# Design review: a minibinder for a bacterial Pleckstrin homology domain

This site asks a binder to cover exposed leucine and valine side chains while accommodating the arginines, glutamate and backbone polar groups around them. Burying hydrocarbon is generally favorable, but polar groups that lose their water need new partners. The target is a bacterial Pleckstrin homology domain-containing protein from Geodermatophilaceae, and the binder is a helical protein of 88 residues.

Target sequence: MATVTTTPRTLTVSLSRGERVLGLLRDLEVPRSAVRSVEVLPDGLAATRGLRAPGLALPGRRKIGTWRGRGEKTLVSVRRGRPAVRVRLTGQRFDTLLLGVDDPAGVAGALAPAR

Starting binder: DIKRDVREAHRFMEDAGRKYGGRSPRMTRIMVRRMVRLLEKELGADERALEVIDRLKNYRRRGISNREIVQTLVDIAKNMYYAFVIND

A model of the two together, with the target as the first chain:
């Protein structure tokens, strides 16, 4: 599982070694001020848009990697049967993070822009 | 050592994938076994990798065709090659 942690100033996505290797990804740290929106989605696999470039897709089960389309670059780590958070960013290497997490409501609450 | 192992696995999976493409059930099982050994050795403590390993080990019971599993193995080998040999 990708781990999302927050401080008053940063959002950190910590990836397992398996995610980094199999998805050709690195851990990511972005400023909290770069977060435009956060949304909880019931199905991260169905919400994935674009083409894999690069990464791993196991049809109907799991996607790990980078998805690109319409000028948008999304960091994806999702699996079947798990909800996800979709975090939209401004001015970062990824425009969107689509991440299956253990506590999607907690992550969404921590990143709510009302603060 | 890990770079050599990953490089050799990548060459093997590419060659076997190109030559057989899943049309040899025996070669497909050999490819799966070899990839599982490599993944267990290098990523066996990782939750994410264990899920992938289980899917590979049980591909027949899960109804995954030989063609699909061979393509999956080729993809994994390429990603490992990039991660350990090219990008390291």
């Amino acid at each position: 599982m990708a781990t999302v942690t927050t401080t008053p100033r940063t959002l950190t996505v910590s990836l397992s070694r398996g995610e980094r290797v199999l998805g050709l990804l690195r851990d990511l740290e972005v400023p909290r001020s770069a977060v435009r929106s956060v949304e909880v989605l019931p199905d991260g696999l169905a919400a994935t848009r674009g083409l894999r470039a690069p990464g791993l897709a196991l049809p109907g089960r799991r996607k790990i990697g980078t998805w690109r389309g319409r000028g948008e670059k999304t960091l994806v780590s999702v699996r079947r049967g798990r909800p996800a958070v979709r975090v939209r960013l401004t001015g970062q290497r990824f425009d969107t993070l689509l991440l299956g997490v253990d506590d999607p409501a907690g992550v969404a609450g921590a990143l709510a822009p009302a603060r | 050592d890990i770079k050599r192992d990953v490089r050799e696995a990548h060459r093997f999976m590419e060659d076997a994938g190109r030559k057989y493409g899943g049309r040899s059930p025996r070669m497909t099982r050999i490819m799966v076994r070899r990839m599982v050994r490599l993944l267990e050795k290098e990523l066996g403590a990782d939750e994410r990798a264990l899920e992938v390993i289980d899917r590979l080990k049980n591909y027949r019971r899960r109804g995954i065709s030989n063609r699909e599993i061979v393509q999956t193995l080729v993809d994994i080998a390429k990603n490992m090659y990039y991660a350990f040999v090219i990008n390291d």

All structures here are modelled, and every effect on binding is computed rather than measured. Each candidate is made from, and compared with, the best design so far, called the template.

## R48D

Predicted affinity is far higher with R48D, in binder helix 3. The original arginine pairs with target E19 but lies near the like charge of target R62. Aspartate instead forms salt bridges with target R62 and R79, and hydrogen bonds to target S16 and the M1 backbone. These gains appear to outweigh its closeness to the negative E19. The candidate becomes the template.

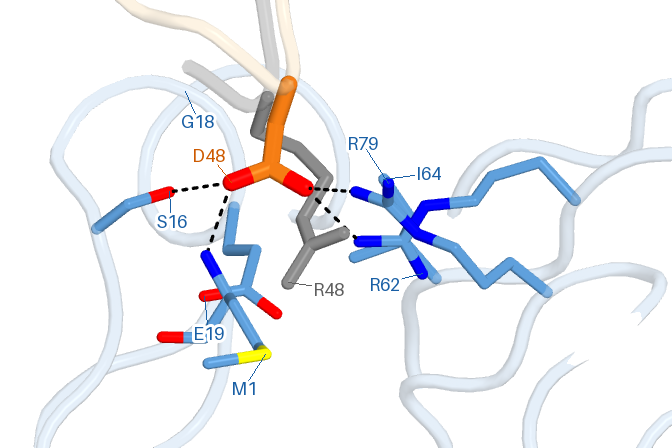
R48D, with the old side chain in gray, the new one in orange, and target residues including M1, S16, E19, R62 and R79 in blue. Here and below, any dashes link polar atoms that lie close in one sampled model; the text goes by what most predictions agree on, which may be fewer bonds.

## D48K

D48K makes predicted affinity far lower. Lysine recovers the salt bridge to target E19, but gives up the aspartate's hydrogen bonds and arginine partners and returns a positive charge to the vicinity of target R62. Since arginine and lysine both fare poorly, the target's positive charges probably dominate this spot. D48 stays.

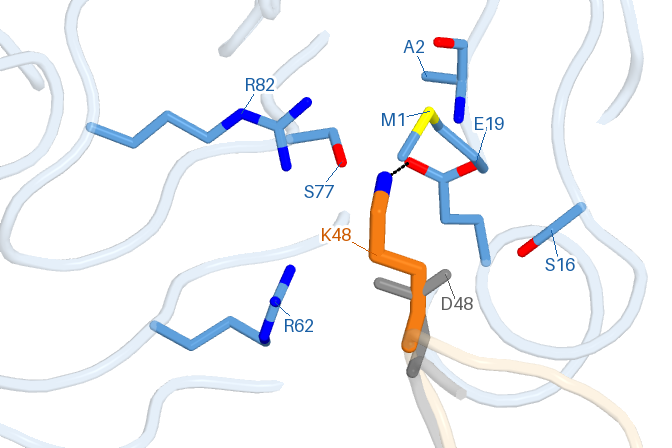
D48K among target residues including M1, S16, E19 and R62.

## A45D and T72V

Together, A45D and T72V give higher predicted affinity. In binder helix 4, threonine only grazes target L56, A57 and L58, whereas the similarly sized, nonpolar valine rests against L58. Binder loop position 45 goes from no lasting contact to a marginal one with target R17. Better hydrophobic contact is a plausible cause, though neither mutation is tested alone. Both enter the template.

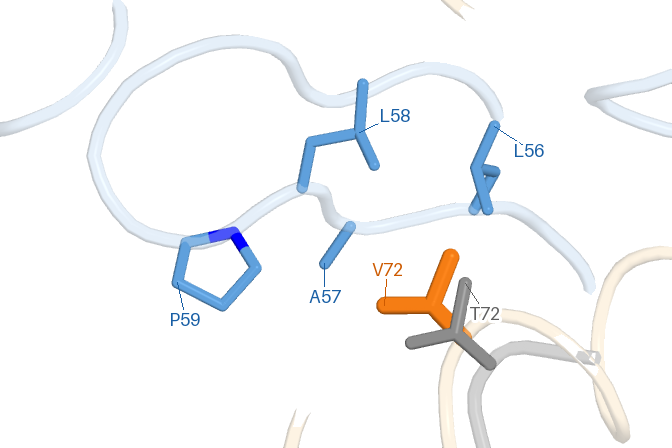
T72V beside target L56, A57, L58 and P59.

## D46Y and E51D

The candidate carrying D46Y and E51D has far lower predicted affinity. In the template, binder loop residue D46 hydrogen bonds to the backbone of target R17 and G18, while E51 in helix 3 pairs with target R62 and R79. The mutant cannot be placed reliably on the target, so its contacts are unknown. Tyrosine may fit poorly against that backbone, or the shorter acid may not reach the arginines. Neither is kept.

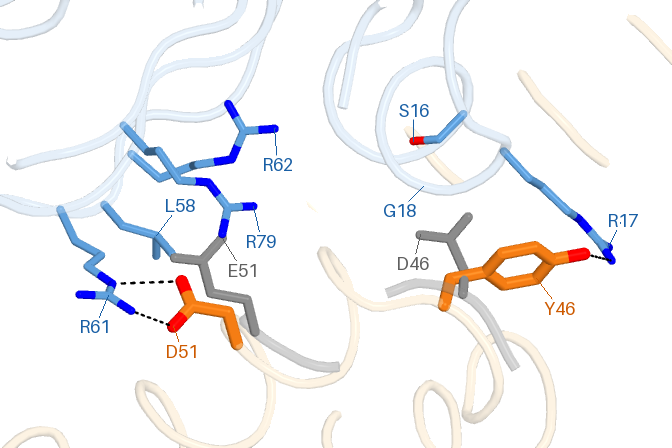
D46Y and E51D with target residues including S16, R17, G18, R62 and R79.

## L43T and Y82E

With L43T and Y82E, predicted affinity is far lower. Binder L43, in helix 2, lies against target R17, V21 and L22, but threonine reaches only V21. In helix 4, glutamate still meets target L24 as the tyrosine does, now setting a charge against hydrocarbon. Binder A83 also loses target V21. Either mutation could spoil the covering of this nonpolar patch, and both are dropped.

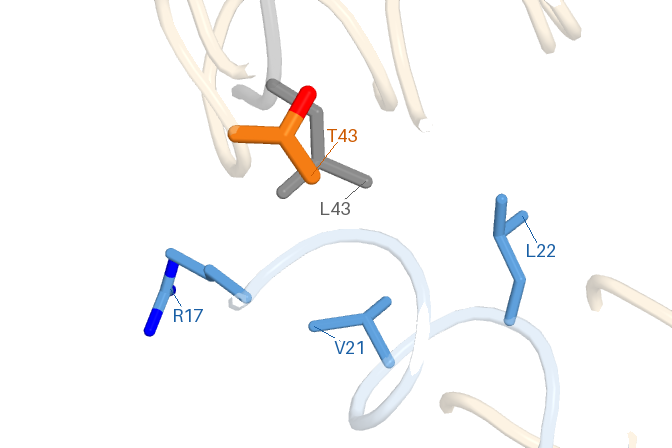
L43T next to target R17, V21 and L22.

## A83R

A83R leaves predicted affinity about the same. The helix 4 alanine sits against target V21, while arginine only brushes V21 and L24. Binder M80 picks up contact with V21, which may compensate. The template keeps alanine.

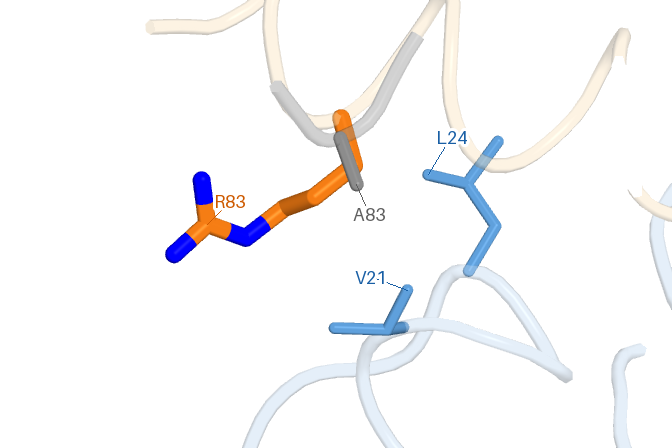
A83R near target V21 and L24.

## A83P

Predicted affinity is lower for A83P. Proline touches target L24 instead of V21, and binder F84 loses V21 too. Because a large arginine is tolerated here, the likelier problem is the backbone: proline lacks the amide hydrogen that a helix uses and may distort this end of helix 4. It is not kept.

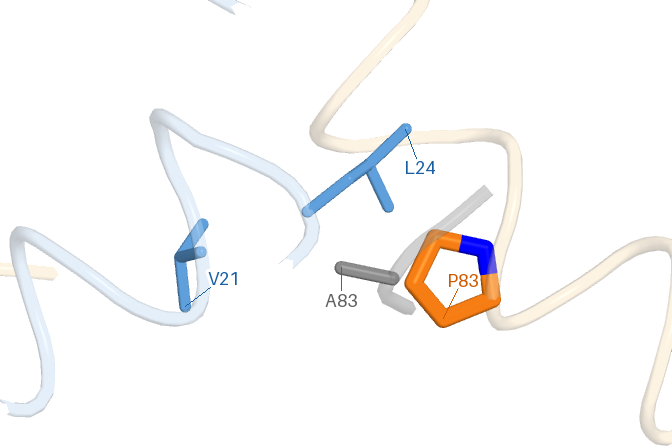
A83P with target V21 and L24.

## I76V

Shortening a helix 4 side chain through I76V has little effect on predicted affinity. Isoleucine nestles against target L22 and L56, which valine scarcely reaches. Elsewhere, binder R62 comes up against target R61. The extra carbon seems dispensable, but the template retains I76.

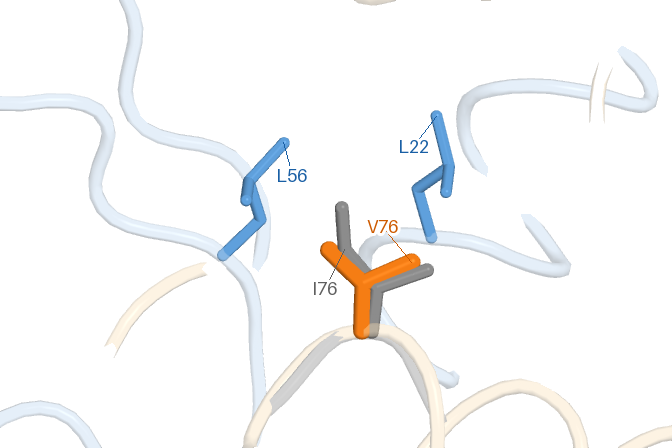
I76V beside target L22 and L56.

## R55H

For R55H, in helix 3, predicted affinity is higher. Both side chains lie against target L58 and R61, but arginine also brings its positive charge close to R61. Histidine, mostly uncharged at neutral pH, probably preserves the packing while easing repulsion. Binder R62 also gains contact with target R61, including a backbone hydrogen bond, while binder I76 loses target L22. H55 joins the template.

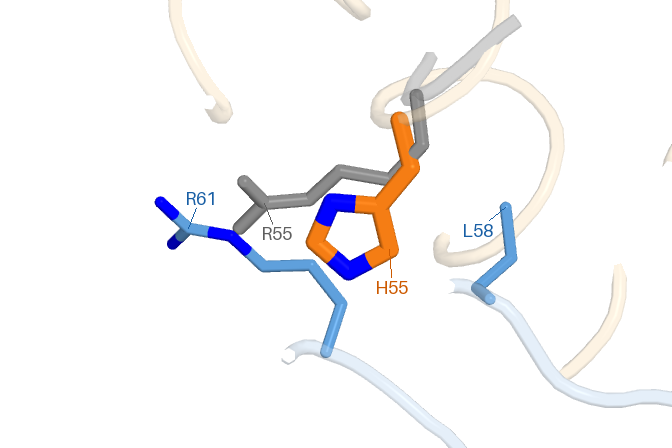
R55H alongside target L58 and R61.

## R62G

Predicted affinity is essentially unchanged by R62G in binder helix 3. The binder's arginine touches target R61 and makes a backbone hydrogen bond to it, at the price of adjacent like charges. Glycine makes almost no contact, so lost attraction and lost repulsion may cancel. The template is unaltered.

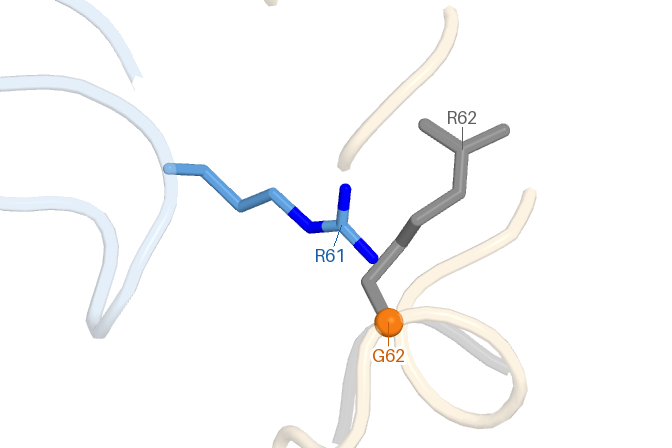
Binder mutation R62G near target R61.

## V72R

V72R results in lower predicted affinity. Valine's contact with target L58 gives way to a hydrogen bond with the target A57 backbone and a positive charge near target R52. Helix 3 loosens as well: binder V52 loses target L58, and target R61 loses its packing with H55 and its hydrogen bond with binder R62. Both charge and bulk may be responsible. V72 stays.

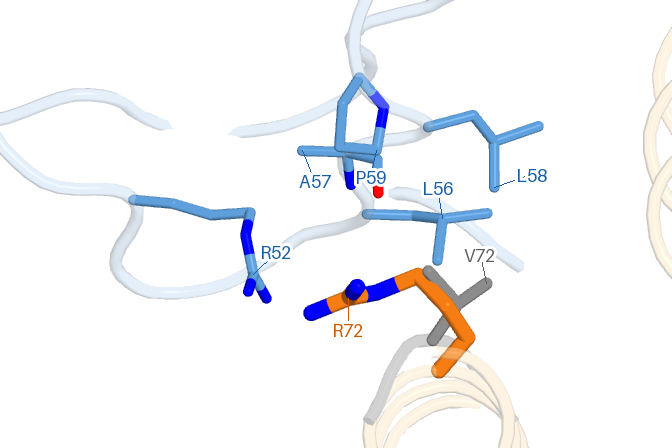
V72R among target R52, L56, A57, L58 and P59.

## R62E

Reversing a binder charge with R62E yields about the same predicted affinity. Glutamate replaces the repulsion from target R61 with salt bridges to target R61 and R80, and binder D54 also pairs with R61. Binder I64 takes over from E68 against target P59, while binder V52 and V72 lose target L56 and L58, respectively. The new ion pairs may merely offset lost packing, and the mutation is not adopted.

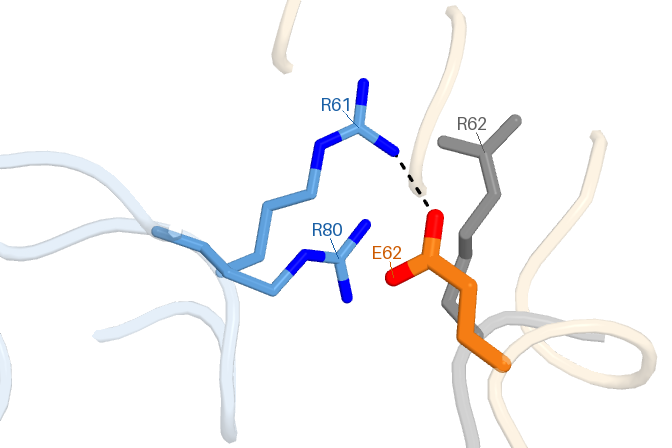
Binder mutation R62E with target R61 and R80.

## R62W

No clear change in predicted affinity follows from binder mutation R62W. Tryptophan leans on target R61 with neither the arginine's like charge nor its backbone hydrogen bond. The large ring finds no additional partner, and arginine remains.

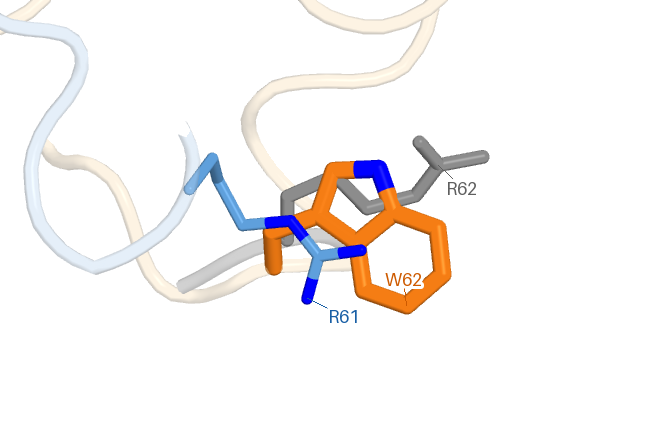
Binder mutation R62W beside target R61.

## A49Q and V72W

Predicted affinity is far lower when A49Q and V72W are combined. In the template, A49 in helix 3 is at the edge of contact with target L22, and V72 meets target L58. The candidate has no dependable modelled arrangement. Both mutations add bulk, so crowding is plausible, but it cannot be assigned to either one. Neither is carried forward.

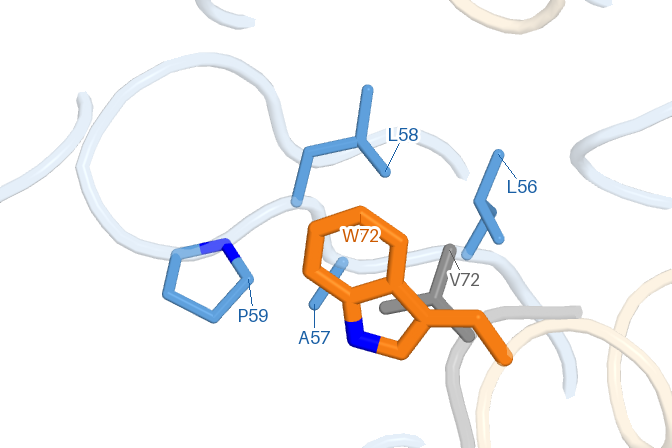
V72W with target L56, A57, L58 and P59.

## V52I and A83T

The pair V52I and A83T leaves predicted affinity roughly level. In helix 3, valine spans target L22, L56 and L58, whereas isoleucine meets target L22 and R62. Threonine at binder position 83 preserves alanine's contact with target V21. These modest enlargements appear tolerated together, and the template stays as it is.

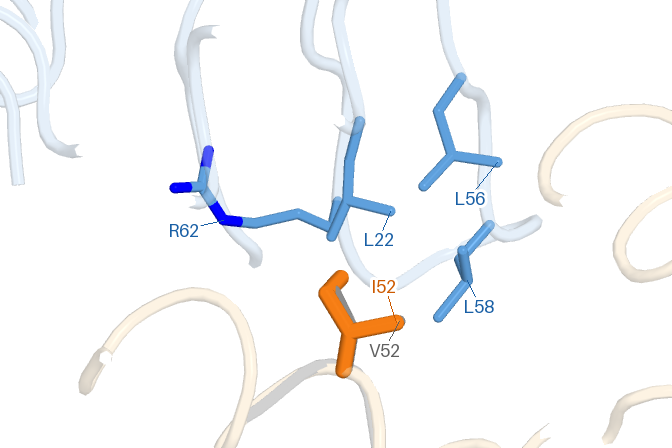
V52I among target L22, L56, L58 and R62.

## I64V

With I64V, predicted affinity hardly moves. This binder loop residue only skims target L58, P59 and R61, and valine has no persistent contact. Binder V52 loses target L56 and L58, and binder R62 loses its backbone hydrogen bond. The contacts do not explain why those losses cost so little. I64 is retained.

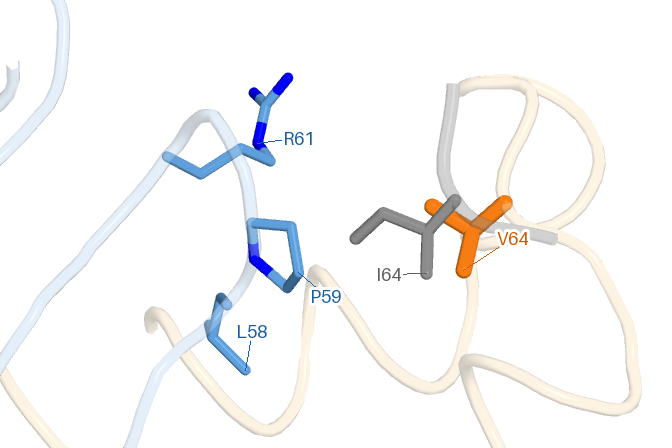
Binder mutation I64V near target L58, P59 and R61.

## R62Y

Binder mutation R62Y roughly matches the template in predicted affinity. Tyrosine stays against target R61 without the arginine's charge or backbone hydrogen bond. Binder H55 gains a hydrogen bond to R61, and binder V52 loses target L58. With small, charged and aromatic residues performing alike, this position appears permissive. The template keeps arginine.

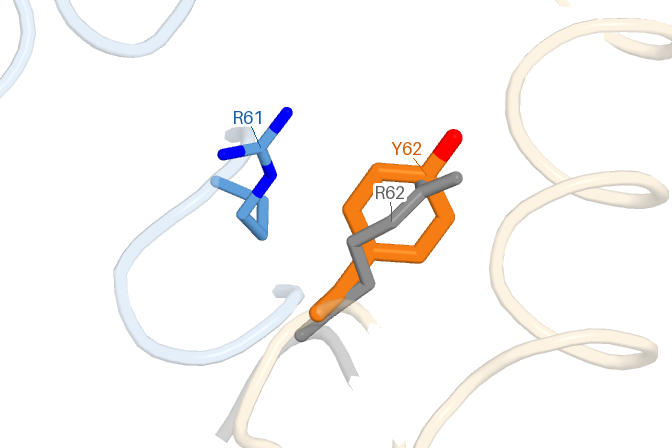
Binder mutation R62Y next to target R61.

## D75T

Predicted affinity holds about steady with D75T in helix 4. The aspartate's salt bridge to target R52 is exchanged for threonine's contact with target L56. Binder V52 loses target L56 and L58, and the backbone hydrogen bond of binder R62 disappears. The salt bridge seems replaceable, though D75 stays.

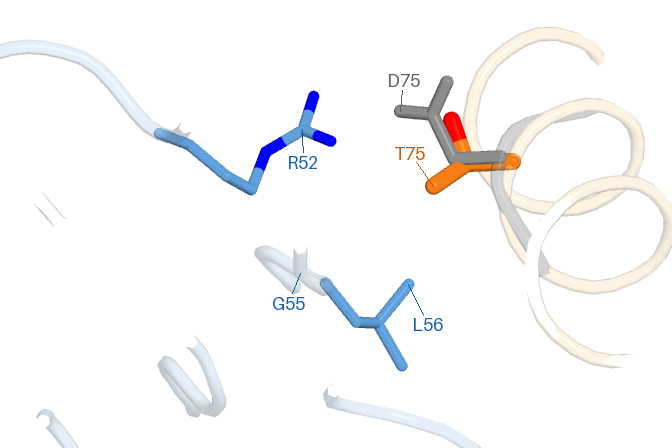
D75T beside target R52, G55 and L56.

## N79K

The N79K candidate has lower predicted affinity. From helix 4, asparagine hydrogen bonds to the backbone of both target L22 and G55 while touching L24. Lysine lies along these residues but keeps only the bond to G55. Binder V52 and H55 also lose some packing, although F84 gains target R17. The short amide probably suits this backbone better than a long, charged side chain, and N79 is kept.

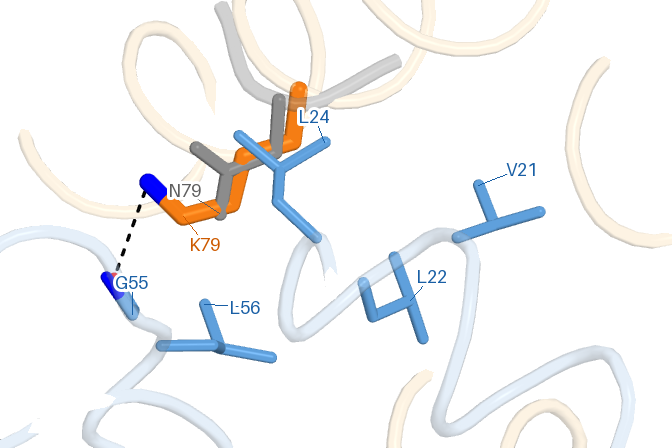
N79K among target V21, L22, L24, G55 and L56.

## A45D, R48D, R55H and T72V in combination

The best design overall is the template carrying A45D, R48D, R55H and T72V. Its predicted affinity is far higher than that of the starting binder, and its interface is modelled with confidence.

Final binder: DIKRDVREAHRFMEDAGRKYGGRSPRMTRIMVRRMVRLLEKELGDDEDALEVIDHLKNYRRRGISNREIVQVLVDIAKNMYYAFVIND

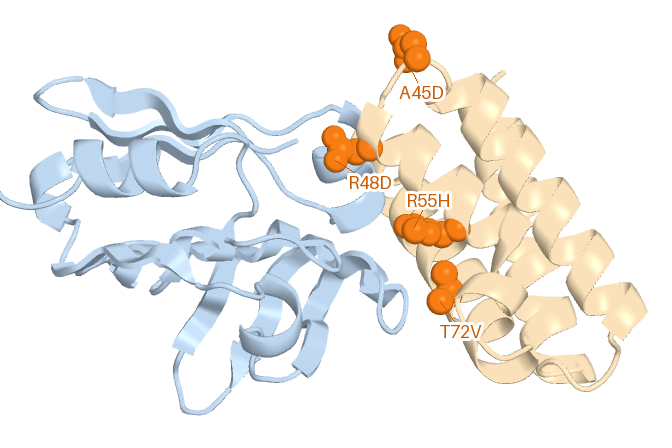
The whole final complex, with the target in pale blue, the binder in pale orange and the side chains that differ from the start as orange spheres.

The predictions most clearly favor aspartate at binder position 48, facing target R62 and R79. They also favor histidine over arginine at 55, beside target R61, and asparagine over lysine at 79, where the amide links separate stretches of target backbone. A compact nonpolar residue such as valine suits position 72, over target L58. Binder L43 and Y82 on the nonpolar patch, and the acids D46 and E51, are worth preserving, although their evidence comes from paired mutations. The separate value of D45 is unknown.

Binder position 62 accepts widely varied side chains, and 52, 64, 75, 76 and 83 tolerate some change without predicted gain. The things to avoid are positive charge at 48, 55, 72 or 79, proline at 83, and enlarging 49 and 72 together. Overall, the models favor a binder that covers the target's leucines and valine with snug nonpolar side chains, offers short polar groups to its exposed backbone, and meets target R62 and R79 with acids.